# Tuning a nanobody against an NlpC/P60 family protein

The target is an NlpC/P60 family protein from *Streptomyces piniterrae*: MHDLPEALRNVPYSGARYPGAETPDCAHGLAGGANCQRYAYAVLRHFGLLIPPLRSAELWADTGATCKADPPQPLDLVLFDGGRAEGRPAGYGAHVGVHLGPDRVLHLCREIGRPAVWTYADFAARPRYARFLGAKRAVGKGGDGGSGAVRRPG

The starting nanobody, numbered sequentially along its chain, is: QVQLVESGGGLVQAGGSLRLSCAASRRTGDILFMAWFRQAPGKEREFVAKIYWVTGLTTYGDSVKGRFTISRDNAEYLVYLQMDSLKPEDTAVYYCAARLFTDILRTDEDYYYWGQGTQVTVSS

All structures and binding outcomes here are computed predictions, untested by experiment.

## 1. After Leu105Met and Arg106Ser, how well does the nanobody bind?

Better than before, the prediction says. In the binder's CDR3 loop, Leu105 lies against target Leu106, Pro115, Ala116 and Val117. Flexible methionine keeps most of this hydrophobic patch, trading Ala116 for Arg9. Binder Ser106 grazes target His2, whereas the arginine had no steady partner.

The pose also shifts: binder Glu109 meets His2 and binder Thr107 eases off Arg9. Neither change can claim the gain alone, and both enter the current lead.

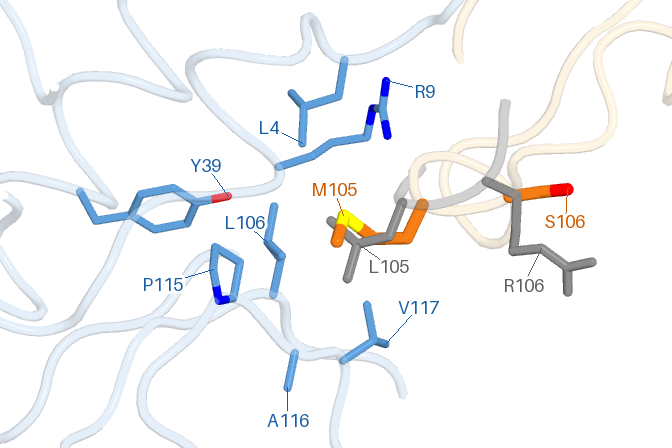
Leu105Met and Arg106Ser, with old side chains in gray, new ones in orange, and target residues including Arg9, Leu106 and Pro115 in blue. Each close-up shows one of several predicted models, with close polar atoms joined by dashes; the text counts only contacts that most of the models share.

## 2. Leu57Arg with Arg99Ile: gain, loss or wash?

A predicted loss. In the current lead, Leu57 in CDR2 brushes target Phe47 and Gly48, while Arg99 in CDR3 forms a salt bridge with target Asp3. Isoleucine cannot make that bridge, but the variant has no reliable pose to show which change hurts.

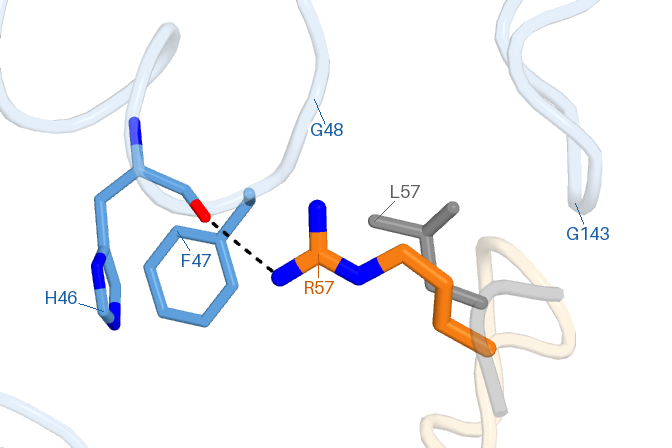
Leu57Arg beside target His46, Phe47 and Gly48.

## 3. What happens to binding with Phe101Leu and Thr107Asp?

It is predicted to get much weaker. Phe101 in the binder's CDR3 rests on a hydrophobic cluster of target Phe47, Pro74, Leu75 and Leu100, which the smaller leucine may cover poorly. Binder Thr107 only skims target His2 and Arg9, though a new charge there could also matter.

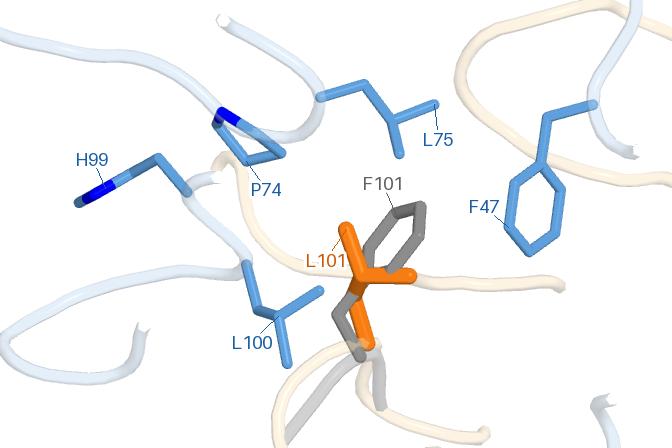
Phe101Leu with target Phe47, Pro74, Leu75 and Leu100.

## 4. How well does the nanobody bind after Val54Tyr?

Probably less well, by the prediction. Val54 in CDR2 makes a compact hydrophobic contact with target Leu75. A rigid aromatic ring may be awkward there, although the variant's placement is too uncertain to confirm it.

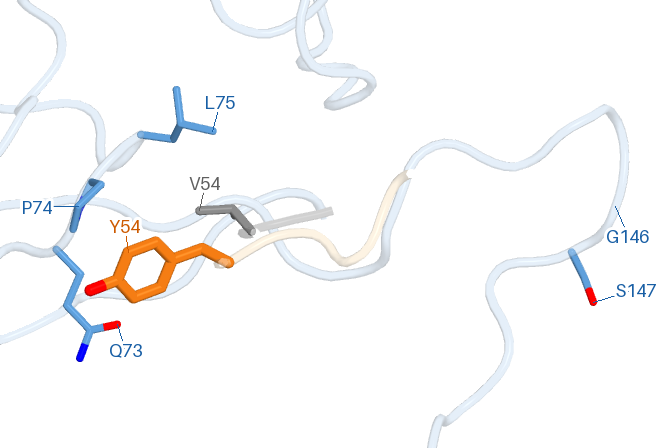
Val54Tyr near target Gln73, Pro74 and Leu75.

## 5. Are Tyr52Ile and Phe101Ile a gain, a loss or a wash?

A large computed loss. Binder Tyr52 in CDR2 and Phe101 in CDR3 both press against target Phe47. Isoleucine is hydrophobic but lacks a flat ring, which suggests that shape matters at one or both positions.

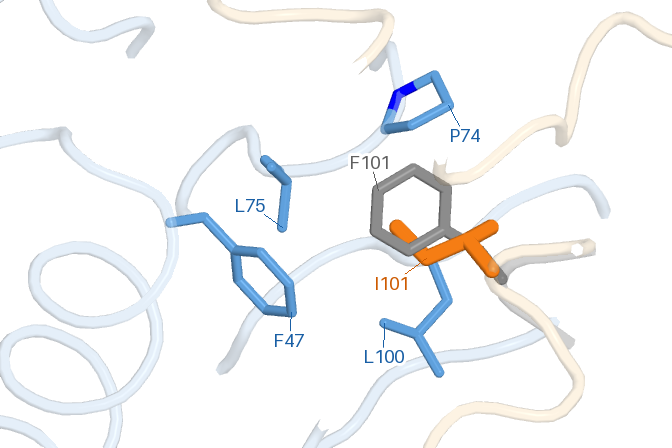
Phe101Ile among target Phe47, Pro74, Leu75 and Leu100.

## 6. What does Thr55Gln do to binding?

Predicted binding weakens sharply. The binder's Thr55, in CDR2, sits against target Leu49. Glutamine puts a longer, polar side chain beside that leucine, and the likely reading is that this spot suits threonine's compact shape.

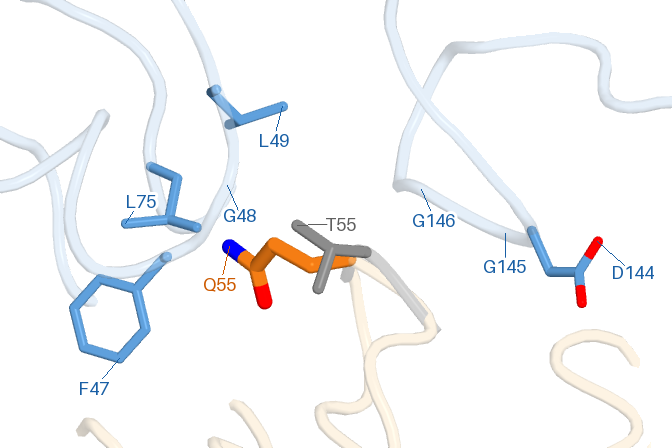
Thr55Gln laid onto the earlier design's pose, near target Phe47, Gly48 and Leu49.

## 7. With Thr55Glu and Phe101Tyr, how well does the nanobody bind?

Far less well, according to the prediction. Glutamate would bring a charge to the contact with target Leu49, and tyrosine a hydroxyl to the cluster around target Phe47 and Leu100. Burying either polar group could be costly, but this trial cannot separate them.

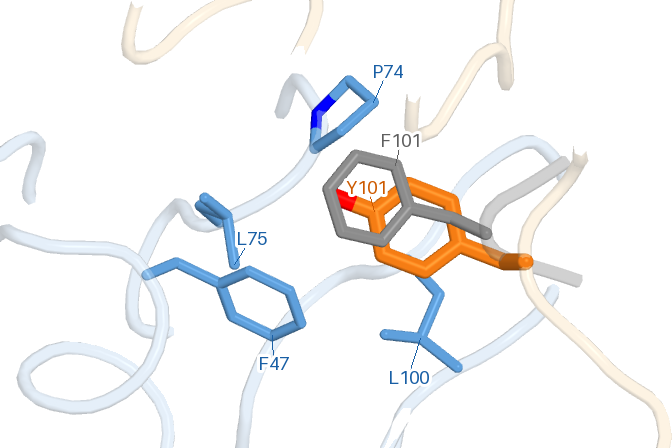
Phe101Tyr overlaid on the earlier pose, with target Phe47, Pro74, Leu75 and Leu100.

## 8. Leu57Ser plus Asp103Arg: gain, loss or wash?

A heavy predicted loss. Binder Leu57 only grazes target Phe47 and Gly48, and Asp103 in CDR3 hardly reaches target Asp3. An arginine near that aspartate looks attractive on paper, and these light contacts do not explain the drop.

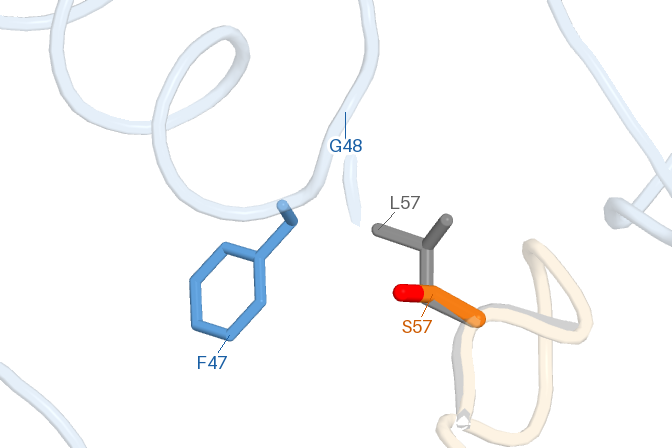
Leu57Ser placed on the earlier pose, beside target Phe47 and Gly48.

## 9. What happens with Lys50Tyr and Thr102Asn?

Modelled binding gets much weaker. Lys50 in the binder's CDR2 lightly touches target Met1, while Thr102 in CDR3 leans on target Arg104. One change swaps a positive charge for a bulky ring, the other replaces a branched side chain with an amide, and either might spoil the fit.

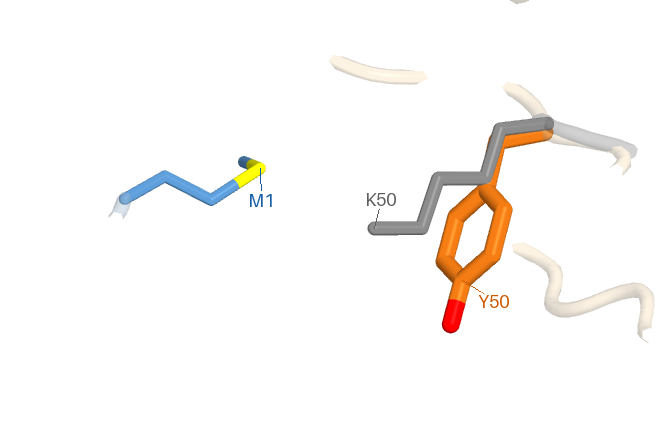
Lys50Tyr superimposed on the earlier pose, with target Met1.

## 10. After Leu32Tyr and Val54Tyr, how well does the nanobody bind?

It is expected to bind far less well. Leu32 in CDR1 contacts target Asp3 and Phe47, and binder Val54 contacts target Leu75. Val54Tyr alone costs less in trial 4, so a ring at position 32 probably adds to the damage, perhaps through crowding.

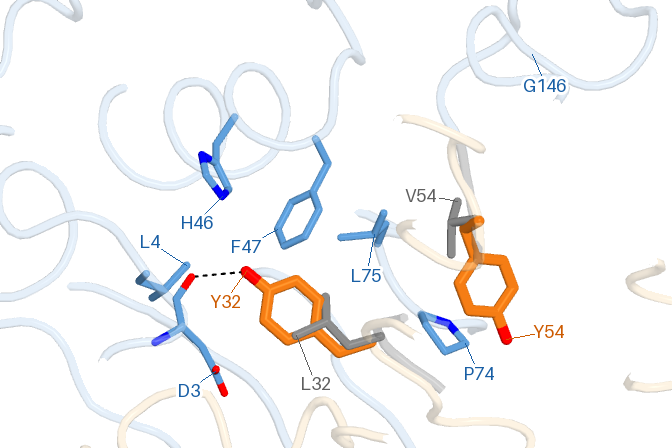
Val54Tyr and Leu32Tyr with target Asp3, Phe47, Pro74 and Leu75.

## 11. Is Val54Leu with Arg99Tyr a gain, a loss or a wash?

A large loss in the prediction. Leucine enlarges the side chain facing target Leu75, while tyrosine removes the salt bridge to target Asp3. Poor fit at either site is plausible, but there is no dependable pose to check.

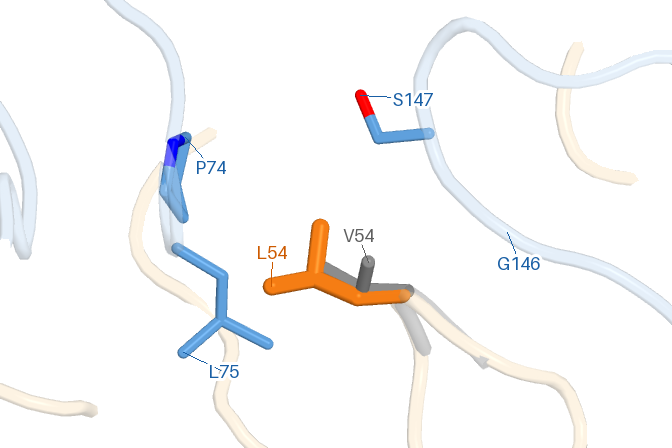
Val54Leu laid over the earlier pose, near target Pro74 and Leu75.

## 12. How does binding respond to Phe33Asp and Thr55Ile?

Computed binding falls steeply. Phe33 in the binder's CDR1 just reaches target Asp3, so an aspartate could be repelled. Isoleucine at binder position 55 adds bulk beside target Leu49 and removes a hydroxyl. Either or both may be responsible.

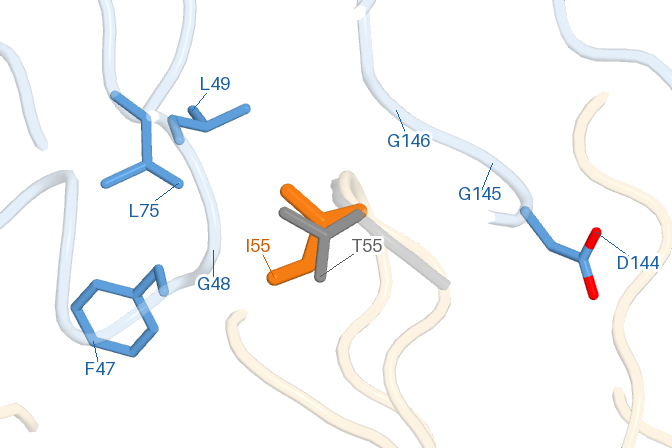
Thr55Ile set onto the earlier pose, with target Phe47, Gly48 and Leu49.

## 13. How well does the nanobody bind with Asp30Leu?

Much less well, the prediction suggests. Asp30 in CDR1 rests against target Pro102. Leucine would seem a reasonable partner for proline, so the contact does not explain the result, though aspartate may help shape the loop. The design from trial 1 remains the current lead.

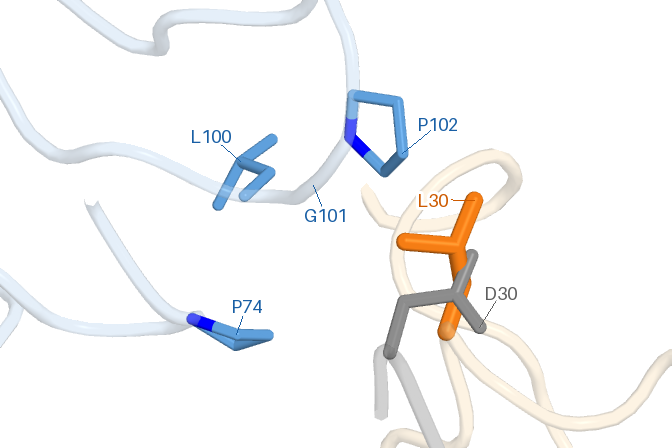
Asp30Leu near target Leu100, Gly101 and Pro102.

## 14. Leu32Met: gain, loss or wash?

A predicted gain. Methionine keeps leucine's contacts with target Asp3 and Phe47. The pose shifts, bringing binder Phe33 against Asp3 and binder Thr107 back against target Arg9. An unbranched, flexible chain may let the surfaces settle in a way that leucine and tyrosine do not. Met32 joins the current lead.

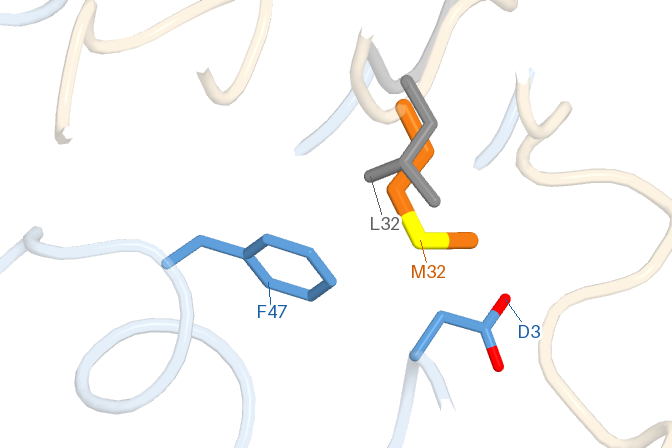
Leu32Met with target Asp3 and Phe47.

## 15. What happens to binding with Phe33Leu and Tyr111Ser?

It is predicted to improve. Binder Leu33 gives up the ring's contact with target Asp3, and binder Met32 loses its Asp3 contact too. Position 111 in CDR3 has no steady target partner before or after. The contacts do not account for the gain, but both changes carry forward.

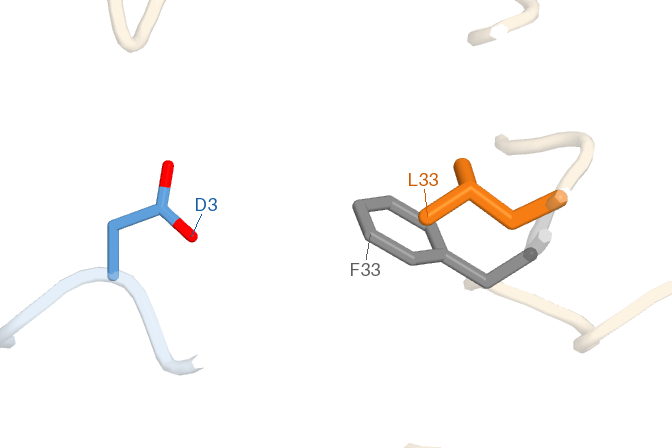
Phe33Leu and target Asp3.

## 16. After Gly29Ala and Val54Lys, how well does the nanobody bind?

About as well as before, by the prediction. Ala29 in CDR1 grazes target Pro74, as glycine did. Binder Lys54 keeps the contact with target Leu75, plausibly through its flexible hydrocarbon stem. A shifted pose brings binder Met32 and Arg99 against target Asp3 without net benefit, so neither change is kept.

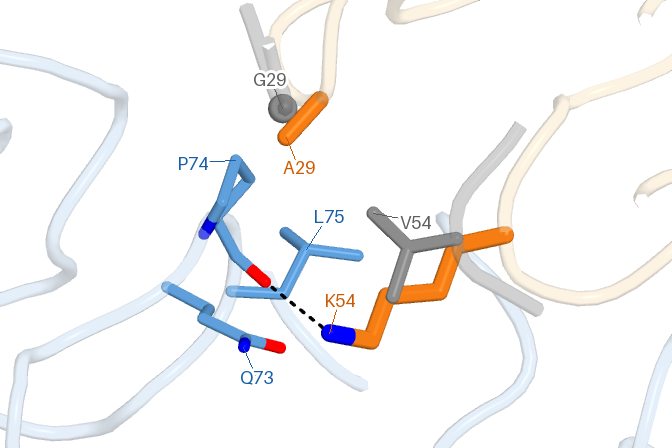
Val54Lys and Gly29Ala near target Gln73, Pro74 and Leu75.

## 17. Are Arg99Leu and Met105Leu a gain, a loss or a wash?

A computed gain. Binder Leu99 gives up the salt bridge and only brushes target Asp3, but the pose shifts so that binder Met32 and Tyr52 close against that aspartate. The restored Leu105 regains target Ala116 and Val117 while keeping Arg9, Leu106 and Pro115. Broader packing may outweigh the lost charge pair, though neither change is tested alone. Both are kept.

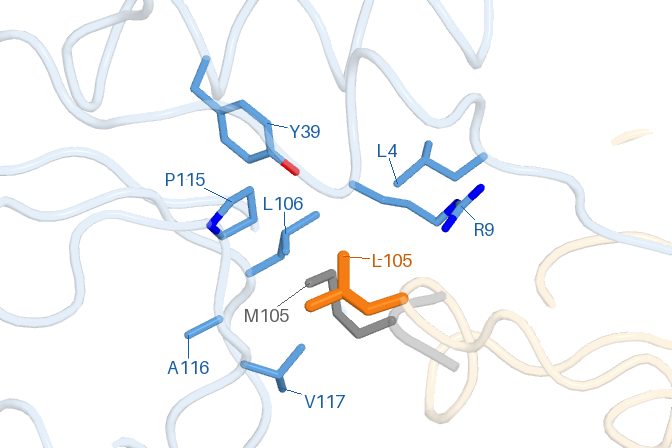
Met105Leu with target Arg9, Leu106, Pro115, Ala116 and Val117.

## What this target wants from a binder

The best design comes from trial 17 and is predicted to bind far better than the start, with a confidently modelled interface. It carries Leu32Met, Phe33Leu, Arg99Leu, Arg106Ser and Tyr111Ser.

Its sequence is: QVQLVESGGGLVQAGGSLRLSCAASRRTGDIMLMAWFRQAPGKEREFVAKIYWVTGLTTYGDSVKGRFTISRDNAEYLVYLQMDSLKPEDTAVYYCAALLFTDILSTDEDSYYWGQGTQVTVSS

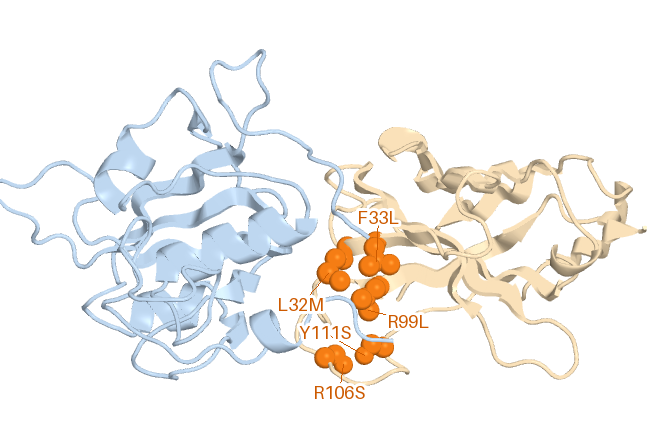
The final complex, with the target in pale blue, the binder in pale orange and side chains that differ from the start as orange spheres.

The predictions favor hydrophobic cover around target Phe47, supplied by binder Met32, Tyr52, Phe101 and Ile104. Flexible methionine suits position 32, the only change shown to help on its own. Phenylalanine looks best left at 101, since every variant replacing it fares far worse, though each carries a second change. Binder Leu105 covers another patch, spanning target Arg9, Leu106 and Pro115 to Val117, where methionine also fits.

Polar contacts border this core in the final model. Binder Tyr52 hydrogen-bonds to target Asp3 and His46, and binder Lys50 forms a salt bridge with Asp3, against which binder Leu33 now rests. Binder Thr55 hydrogen-bonds to the backbone of target Phe47, which may explain why variants with glutamine, glutamate or isoleucine there all do poorly. The salt bridge from binder Arg99 appears dispensable, at least with leucine at both 99 and 105.

The predictions argue against tyrosine at binder position 54 and probably 32, against leucine in place of Asp30, and against lengthening Thr55. They favor keeping the aromatic core and its small polar neighbor, with aliphatic side chains fitted around them.